Designing an antibody against a DUF1007 protein

This site asks a binder to cover oily side chains while satisfying the polar groups around them. The target, a DUF1007 family protein from Rhodospirillales, presents Phe, Leu and Tyr side chains bordered by amides and acids, which are costly to bury without a hydrogen-bond partner.

Target sequence: MIRRFAAITLALSCLVAAQPAAAHPHVFIDNRVTFVFDGGKVTALRLHWVFDEIFSDSLLGQFDADGDGTFDKLESGAVGEGVLPNLQMFNYFTYIWIDGKQLDPIKPTDFIASADDARMVTFQMKVPLPQPVDPRTAAVAAEIYDREYYVQVDLAQQDPVLLENADGVPCSTMVRDDTESAYFGGVIIPQEISLQCRQ

Starting antibody Fv: VH: EVKLEESGGGLVQPGGSMKLSCAASGFTFSRYSMNWVRQSPEKGLEWVAEIRSKRQNYAIYYAESVKERFTILRDDSKSSVYLQMNSLRAEDTGIYYCSRLLLGEIFLTQRGQAVWGAGTTVTVSS VL: DIQMTQSPTSLSASVGETVTITCRTSENVILLLTWYQQKQGKSPQVLVYNANNLMDGVPSRFSGSGSGTQYSLKINSLQPEDFGTYYCQHNFDPPVTFGGGTKLEIK

Predicted complex (target, then binder):
Amino acid sequence: MIRRFAAITLALSCLVAAQPAAAHPHVFIDNRVTFVFDGGKVTALRLHWVFDEIFSDSLLGQFDADGDGTFDKLESGAVGEGVLPNLQMFNYFTYIWIDGKQLDPIKPTDFIASADDARMVTFQMKVPLPQPVDPRTAAVAAEIYDREYYVQVDLAQQDPVLLENADGVPCSTMVRDDTESAYFGGVIIPQEISLQCRQ
Amino acid sequence: EVKLEESGGGLVQPGGSMKLSCAASGFTFSRYSMNWVRQSPEKGLEWVAEIRSKRQNYAIYYAESVKERFTILRDDSKSSVYLQMNSLRAEDTGIYYCSRLLLGEIFLTQRGQAVWGAGTTVTVSS
Amino acid sequence: DIQMTQSPTSLSASVGETVTITCRTSENVILLLTWYQQKQGKSPQVLVYNANNLMDGVPSRFSGSGSGTQYSLKINSLQPEDFGTYYCQHNFDPPVTFGGGTKLEIK
């Protein structure tokens, strides 16, 4: 048992059966991310998650007490109280780097759960940065994904990354595949979002 | 109050047939997957079959041990799930529970946790 | 199918003792593990969900822990009402499967 590199999996580490039997997720999130600015500096990320139909029905079944297919303010609060502790165990699927150093821990705020006329459930939440960051002098990047691949998080087809309150800020958004963080034999490749700014 | 109530168990000879019923109340039945789970002294708890919601196209899954002998059915208008059991064998003997079991519990809360009926006993004996 | 290996099969302990029941899974179930308590003649009742979350009304002397393929249920300061059979179940992927059970006898 001498191969300490990838050869352990090659040399029958747990034999051929060590691979995930099916690298298929059970929950799907359509994700949109906003960089929130104040005074030319990033102060937070805002997350907007739309759940698949199956999981949306489960959340409505648990929390839509009057069956009208929506969440009122009290029901939205109850959803947050119910799900945020579970999400914390998975770091809210959210990984943020400032100059290559990961923020840990993160503490989402302003949680809102809602549902549309098609009974698709949306979570919105804000992830404050500990201090405002000038993206012209410090690199800001994030990835939103489940490292266990139980949940698949896809960036939205339209306007996946937005800027808020960024008038006159010389920054644009950038999305790339983070192939260096690929896992499950390269099947799962996180998408990194970042800001690209002129000095 | 969420409630599940099974019926239809009893004594049956090997090779015989039996139909179990489960009546549900206290939740929106059509939104949930429903399951049958059985229990015997030899095998403990053993999942038998699942039928998913209308939104999931009523997809059906069976344990290998019962495949092609058992049929799970649901009637959303009656908030009921059924298990038709054919070609019964001695090893099918046990207590059969109807259950609302959900997968994907990473986001499910205490409210979404499994609910079980009281069970109905099936005895397959010559 | 994910195999669930539960140990011990049976356990005898005195009131006031601390016991631990273990559940090993053949695959990583990523904390999607449920502990049930079953009293004689009753259906199983959820005790712990998502590996370490207690259902409301469950005494704090119960706790769940673990990750990956190794999970435990711990009962501190056993009480007479804790007698019964305990099962683990994964909620990761169909088919759901159960541990073989642990019969806890209080003496």

All structures here are computed, and each mutation's effect is inferred from a prediction of the interface, not from measurement. H: and L: mark the antibody's heavy and light chains, each numbered sequentially, and unprefixed residues belong to the target. Each variant is built on and compared with the working design, the best so far.

1. L:E27W/L32S/D93I has a negative predicted effect. L:Leu32 originally rests against Tyr150, L:Asp93 hydrogen-bonds to His24 and lies against His26, and L:Glu27 only grazes Ala21. The variant cannot be placed reliably, but serine offers less nonpolar surface and isoleucine's side chain cannot hydrogen-bond, so either may contribute.

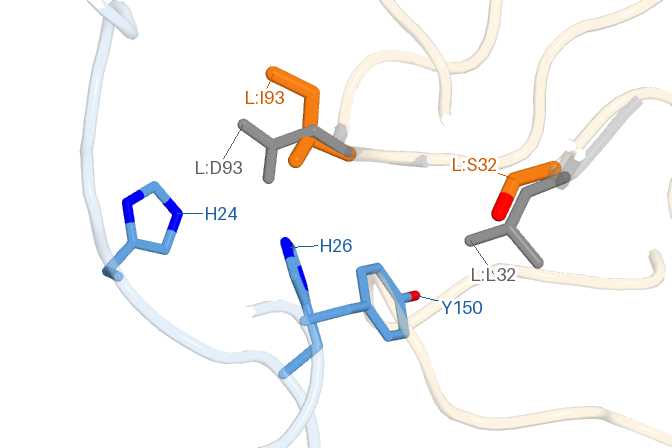
L:D93I and L:L32S overlaid on the earlier pose near His24, His26 and Tyr150, with old side chains gray, new ones orange and target residues blue. The close-ups each come from a single predicted structure, whose polar contacts are dashed; the text counts only contacts that most of the models share.

2. With H:R55Y/R111F and L:F92G, predicted binding is weaker. The mutations replace H:Arg55, salt-bridged to Glu53 and Asp57; H:Arg111, against Gln62 and Phe63; and L:Phe92, against Tyr150. Three contact regions change at once and no dependable pose emerges, leaving the cause open.

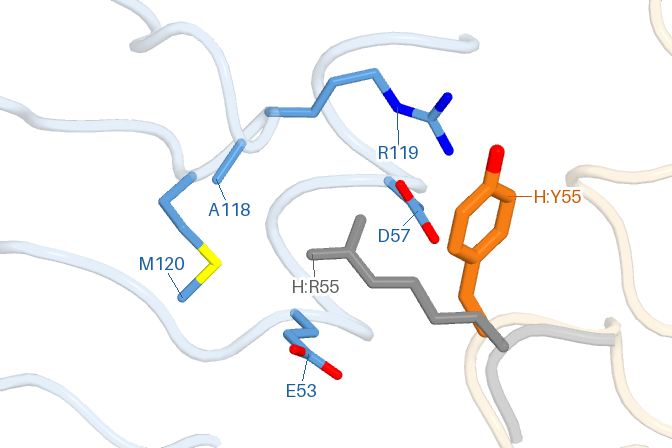
H:R55Y overlaid on the earlier pose near Glu53, Asp57 and Arg119.

3. H:R31K/L103Q/G112Y lowers predicted affinity. Lysine preserves the positive charge that H:Arg31 holds near Arg119, and H:Leu103 only skims Tyr150. H:Gly112 hydrogen-bonds to Gln62 through its backbone, where a ring might be awkward, but the variant's placement is too uncertain to tell.

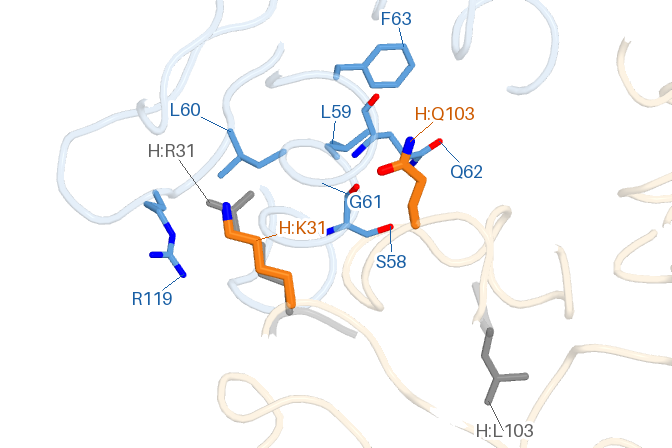
H:R31K and H:L103Q overlaid on the earlier pose near Ser58, Gln62 and Arg119.

4. H:Y32R/F107G is predicted to destabilize the complex. H:Tyr32 brushes Gly61 and Gln62, whereas H:Phe107 fills a hydrophobic pocket lined by Phe51, Phe55, Leu87, Phe93 and Phe123. Glycine would leave that pocket empty, the likelier explanation, though the model settles on no clear pose.

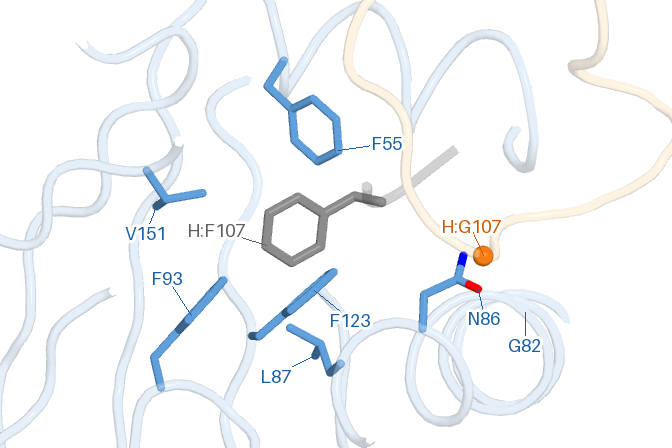
H:F107G overlaid on the earlier pose among Phe55, Leu87, Phe93 and Phe123.

5. H:R55L with L:N52Q is expected to enhance affinity, and becomes the working design. H:Leu55 gives up the salt bridges but lies against Glu53, Ile54 and Asp57, suggesting that nonpolar contact can replace exposed ion pairs. L:Gln52 packs against Met89, which the shorter asparagine hardly reached. Elsewhere, L:Asn50 gains a hydrogen bond to Asn86 and the L:Phe92 backbone loses one to His26. Either mutation could supply the gain.

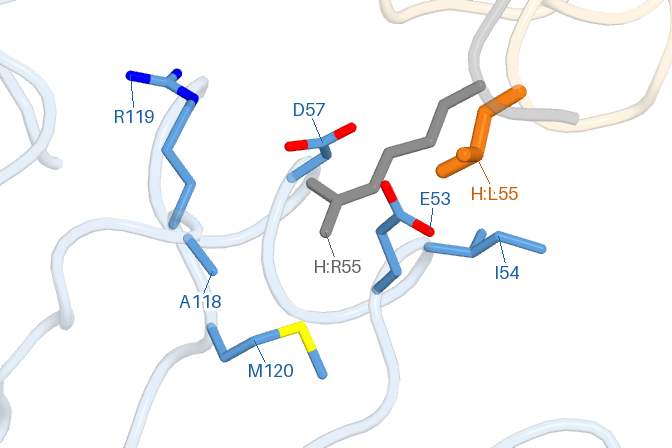
H:R55L beside Glu53, Ile54 and Asp57.

6. For H:G104S with L:F92H/D93P, predicted binding is much weaker. In the working design, H:Gly104 and L:Phe92 make backbone hydrogen bonds to Tyr150, the phenylalanine also leans on it, and L:Asp93 bonds to His26. Serine adds bulk, histidine adds polarity and proline restricts the backbone. These may disturb the fit around Tyr150, although no trustworthy pose shows how.

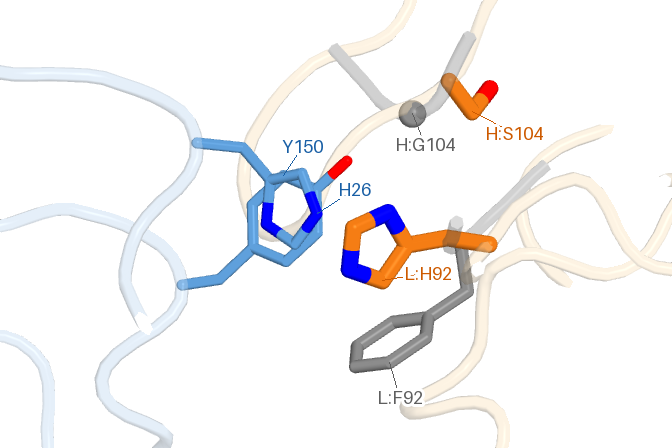
L:F92H and H:G104S overlaid on the earlier pose near His26 and Tyr150.

7. H:Y32H/L102Q with L:P94V leaves predicted affinity about the same. H:Gln102 turns a glancing contact with Ser58 into a hydrogen bond, while H:His32 loses the tyrosine's faint contacts and H:Ile106 slips off Val151. Neither residue at L:94 steadily touches the target. The new bond may merely repay the cost of shedding water, and the mutations are not kept.

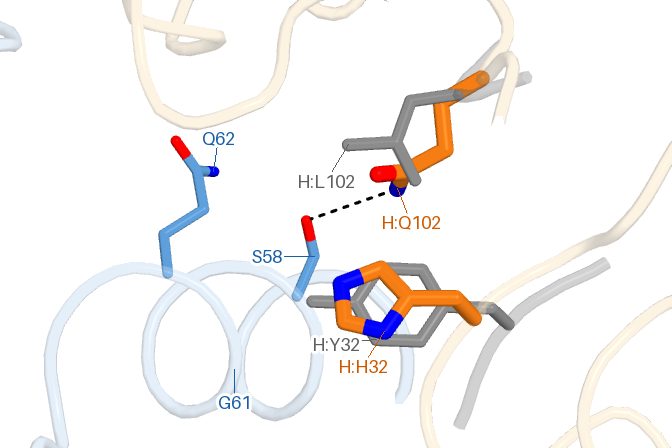
H:L102Q and H:Y32H near Ser58, Gly61 and Gln62.

8. The predicted effect of L:L31W/D93Y is negative. L:Trp31 adds Asn86 to the leucine's contacts with Met89 and Phe90, and L:Tyr93 trades a hydrogen bond to His26 for packing. Meanwhile H:Ile106 and H:Phe107 both lose Phe93, so extra bulk at the rim may unseat the central loop, CDR-H3.

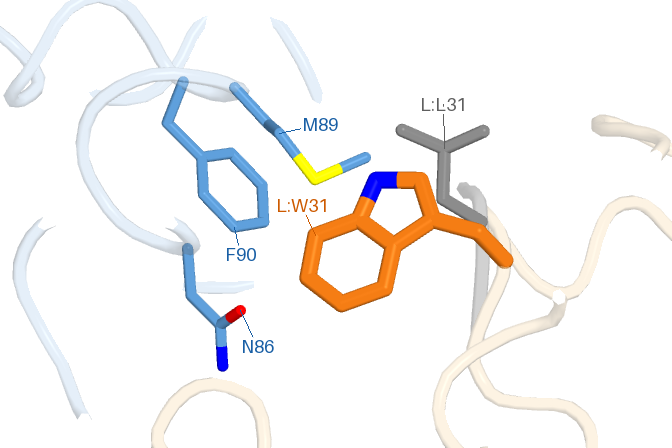
L:L31W against Asn86, Met89 and Phe90.

9. H:G104W/F107L is predicted to destabilize the complex severely. Tryptophan replaces the glycine whose backbone bonds to Tyr150, and leucine replaces the ring in the hydrophobic pocket. Crowding at one spot and underfilling at the other are both plausible, but the binder's position is unresolved.

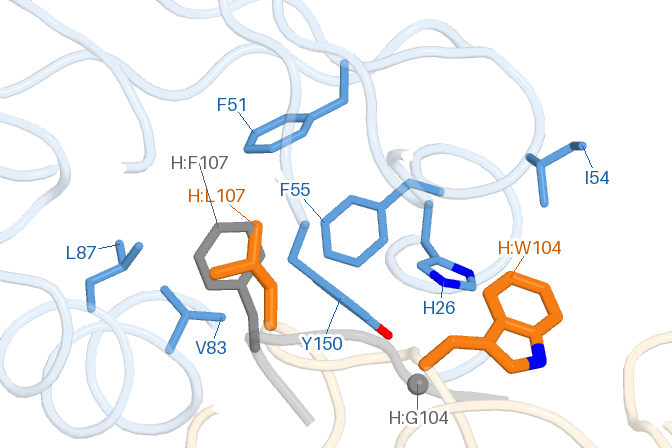
H:F107L and H:G104W with Phe51, Phe55, Leu87 and Tyr150.

10. Predicted affinity is lower for H:G104V with L:L31I/L32V. H:Val104 loses the backbone bond to Tyr150, L:Val32 scarcely reaches that ring, and L:Ile31 keeps Phe90 but drops Met89. The bonds from L:Phe92 to Tyr150 and L:Asn50 to Asn86 also disappear. Shape seems to matter here as well as hydrophobicity.

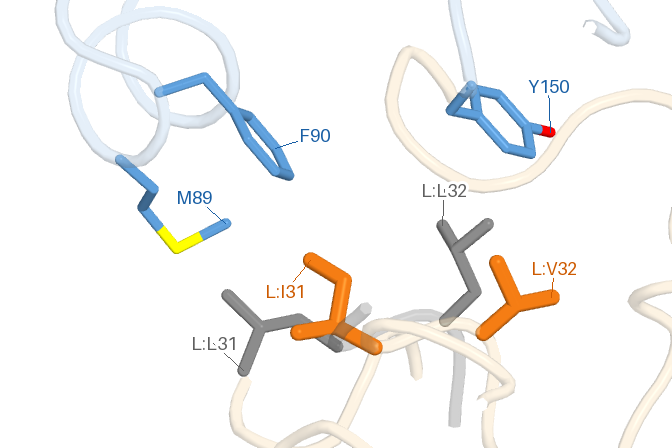
L:L31I and L:L32V near Met89, Phe90 and Tyr150.

11. H:E105Y/I106P/G112K makes predicted binding much stronger and is carried forward. H:Tyr105 keeps the glutamate's Phe55 contact and Ser58 hydrogen bond, adds packing against Val27 and Ser58, and removes a charge from an oily neighborhood. H:Pro106 retains Phe90 and Tyr150, gives up Phe93 and Val151, and may stiffen the loop. H:Lys112 hydrogen-bonds to the Gly61 backbone, where glycine only brushed Gln62. H:Phe107 exchanges Phe51 and Val83 for Val27, Asn86 and Phe90. No single mutation can be credited.

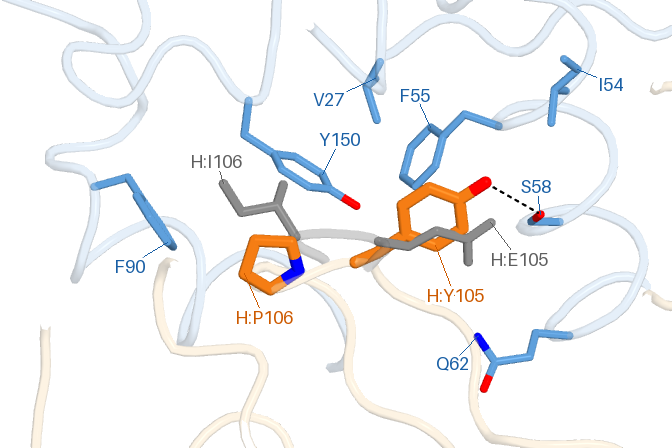
H:I106P and H:E105Y among Val27, Phe55, Ser58, Phe90 and Tyr150.

12. H:G104V/Q110D is expected to reduce affinity sharply. Valine again loses the backbone bond to Tyr150, and H:Phe107 shifts away from Val27 and Phe90. H:Asp110, like the glutamine, only grazes Gln62. The repeated loss suggests that H:104 has little room for a side chain, though the added charge may also hurt.

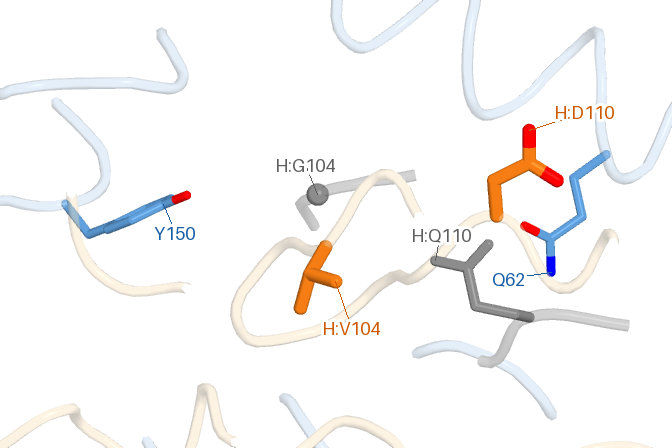
H:G104V and H:Q110D near Tyr150 and Gln62.

13. H:T109Q/Q110D with L:F92L has a strongly negative predicted effect. H:Thr109 hydrogen-bonds to Gln62, Gly82 and Asn86, but H:Gln109 here merely skims Asn86. H:Asp110 has no lasting contact and H:Tyr105 loses Ser58, while L:Leu92 still meets Tyr150. H:Q110D is shared with the previous variant, making it a suspect, though it is never tested alone.

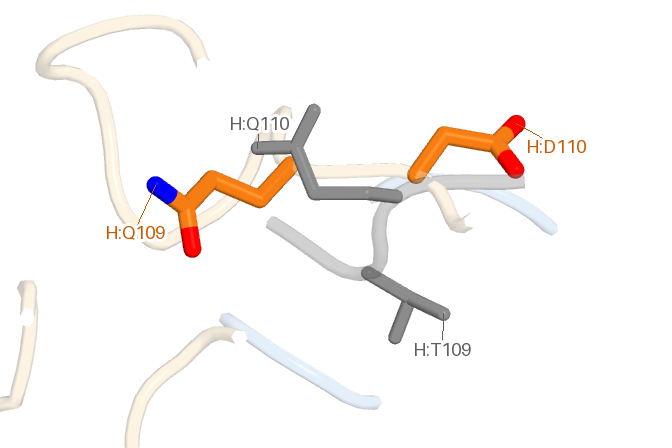
H:T109Q and H:Q110D, with the old binder overlaid on the new pose and no target residue near enough to draw.

14. H:T109Q/R111K/Q113G is predicted to stabilize the complex and becomes the working design. This time H:Gln109 keeps a backbone bond to Gly82 and a hydrogen bond to Asn86, so glutamine can fit here. H:Lys111 preserves the arginine's contacts with Gln62 and Phe63, and H:113 remains out of steady contact. New backbone bonds join H:Pro106 to Asn86 and H:Lys112 to Gln62, suggesting that the loop as a whole sits better.

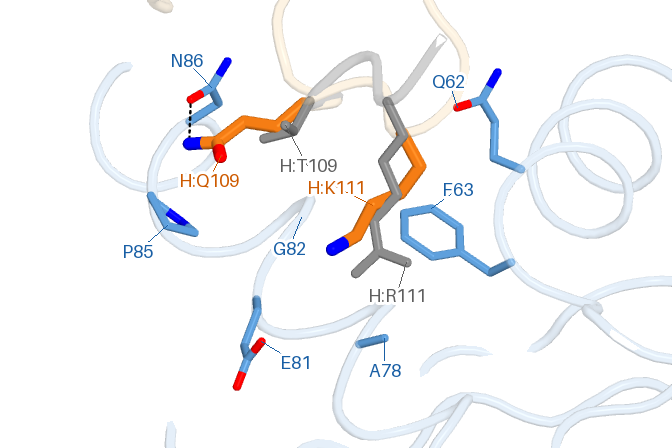
H:T109Q and H:R111K near Gln62, Phe63, Gly82 and Asn86.

The best design is variant 14, which combines H:R55L/E105Y/I106P/T109Q/R111K/G112K/Q113G with L:N52Q. Its interface is confidently modelled, and its predicted binding is much stronger than that of the starting antibody.

Final sequences: VH: EVKLEESGGGLVQPGGSMKLSCAASGFTFSRYSMNWVRQSPEKGLEWVAEIRSKLQNYAIYYAESVKERFTILRDDSKSSVYLQMNSLRAEDTGIYYCSRLLLGYPFLQQKKGAVWGAGTTVTVSS VL: DIQMTQSPTSLSASVGETVTITCRTSENVILLLTWYQQKQGKSPQVLVYNAQNLMDGVPSRFSGSGSGTQYSLKINSLQPEDFGTYYCQHNFDPPVTFGGGTKLEIK

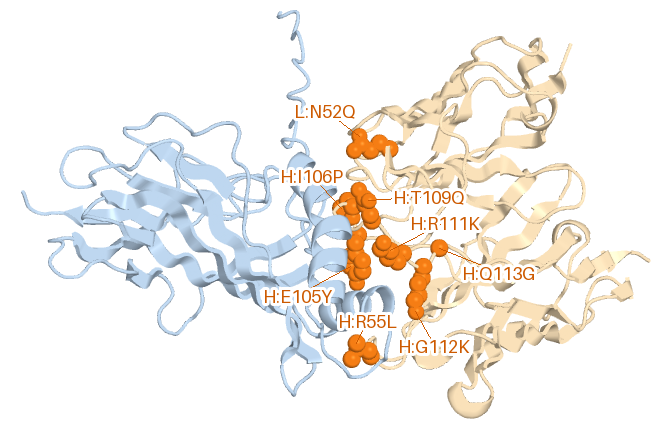
The final complex, with the target pale blue, the binder pale orange and side chains that differ from the start as orange spheres.

The predictions favor an interface carried by CDR-H3: glycine at H:104 beside Tyr150, tyrosine at H:105 against Phe55 and Ser58, proline at H:106, and phenylalanine at H:107 in the hydrophobic pocket. Further along, they favor a polar residue at H:109 and lysines at H:111 and H:112, with hydrogen bonds to Gly61, Gln62, Gly82 and Asn86. Around the loop, the preferred design has leucine at H:55 by Ile54, L:Leu31 and L:Gln52 on Met89, L:Leu32 and L:Phe92 on Tyr150, and L:Asp93 facing the histidines.

The predictions argue against any added side chain at H:104, a smaller one at H:107 or L:32, extra bulk at L:31, losing the aspartate at L:93 and introducing one at H:110. Because mutations always come in groups, each of these preferences remains an inference.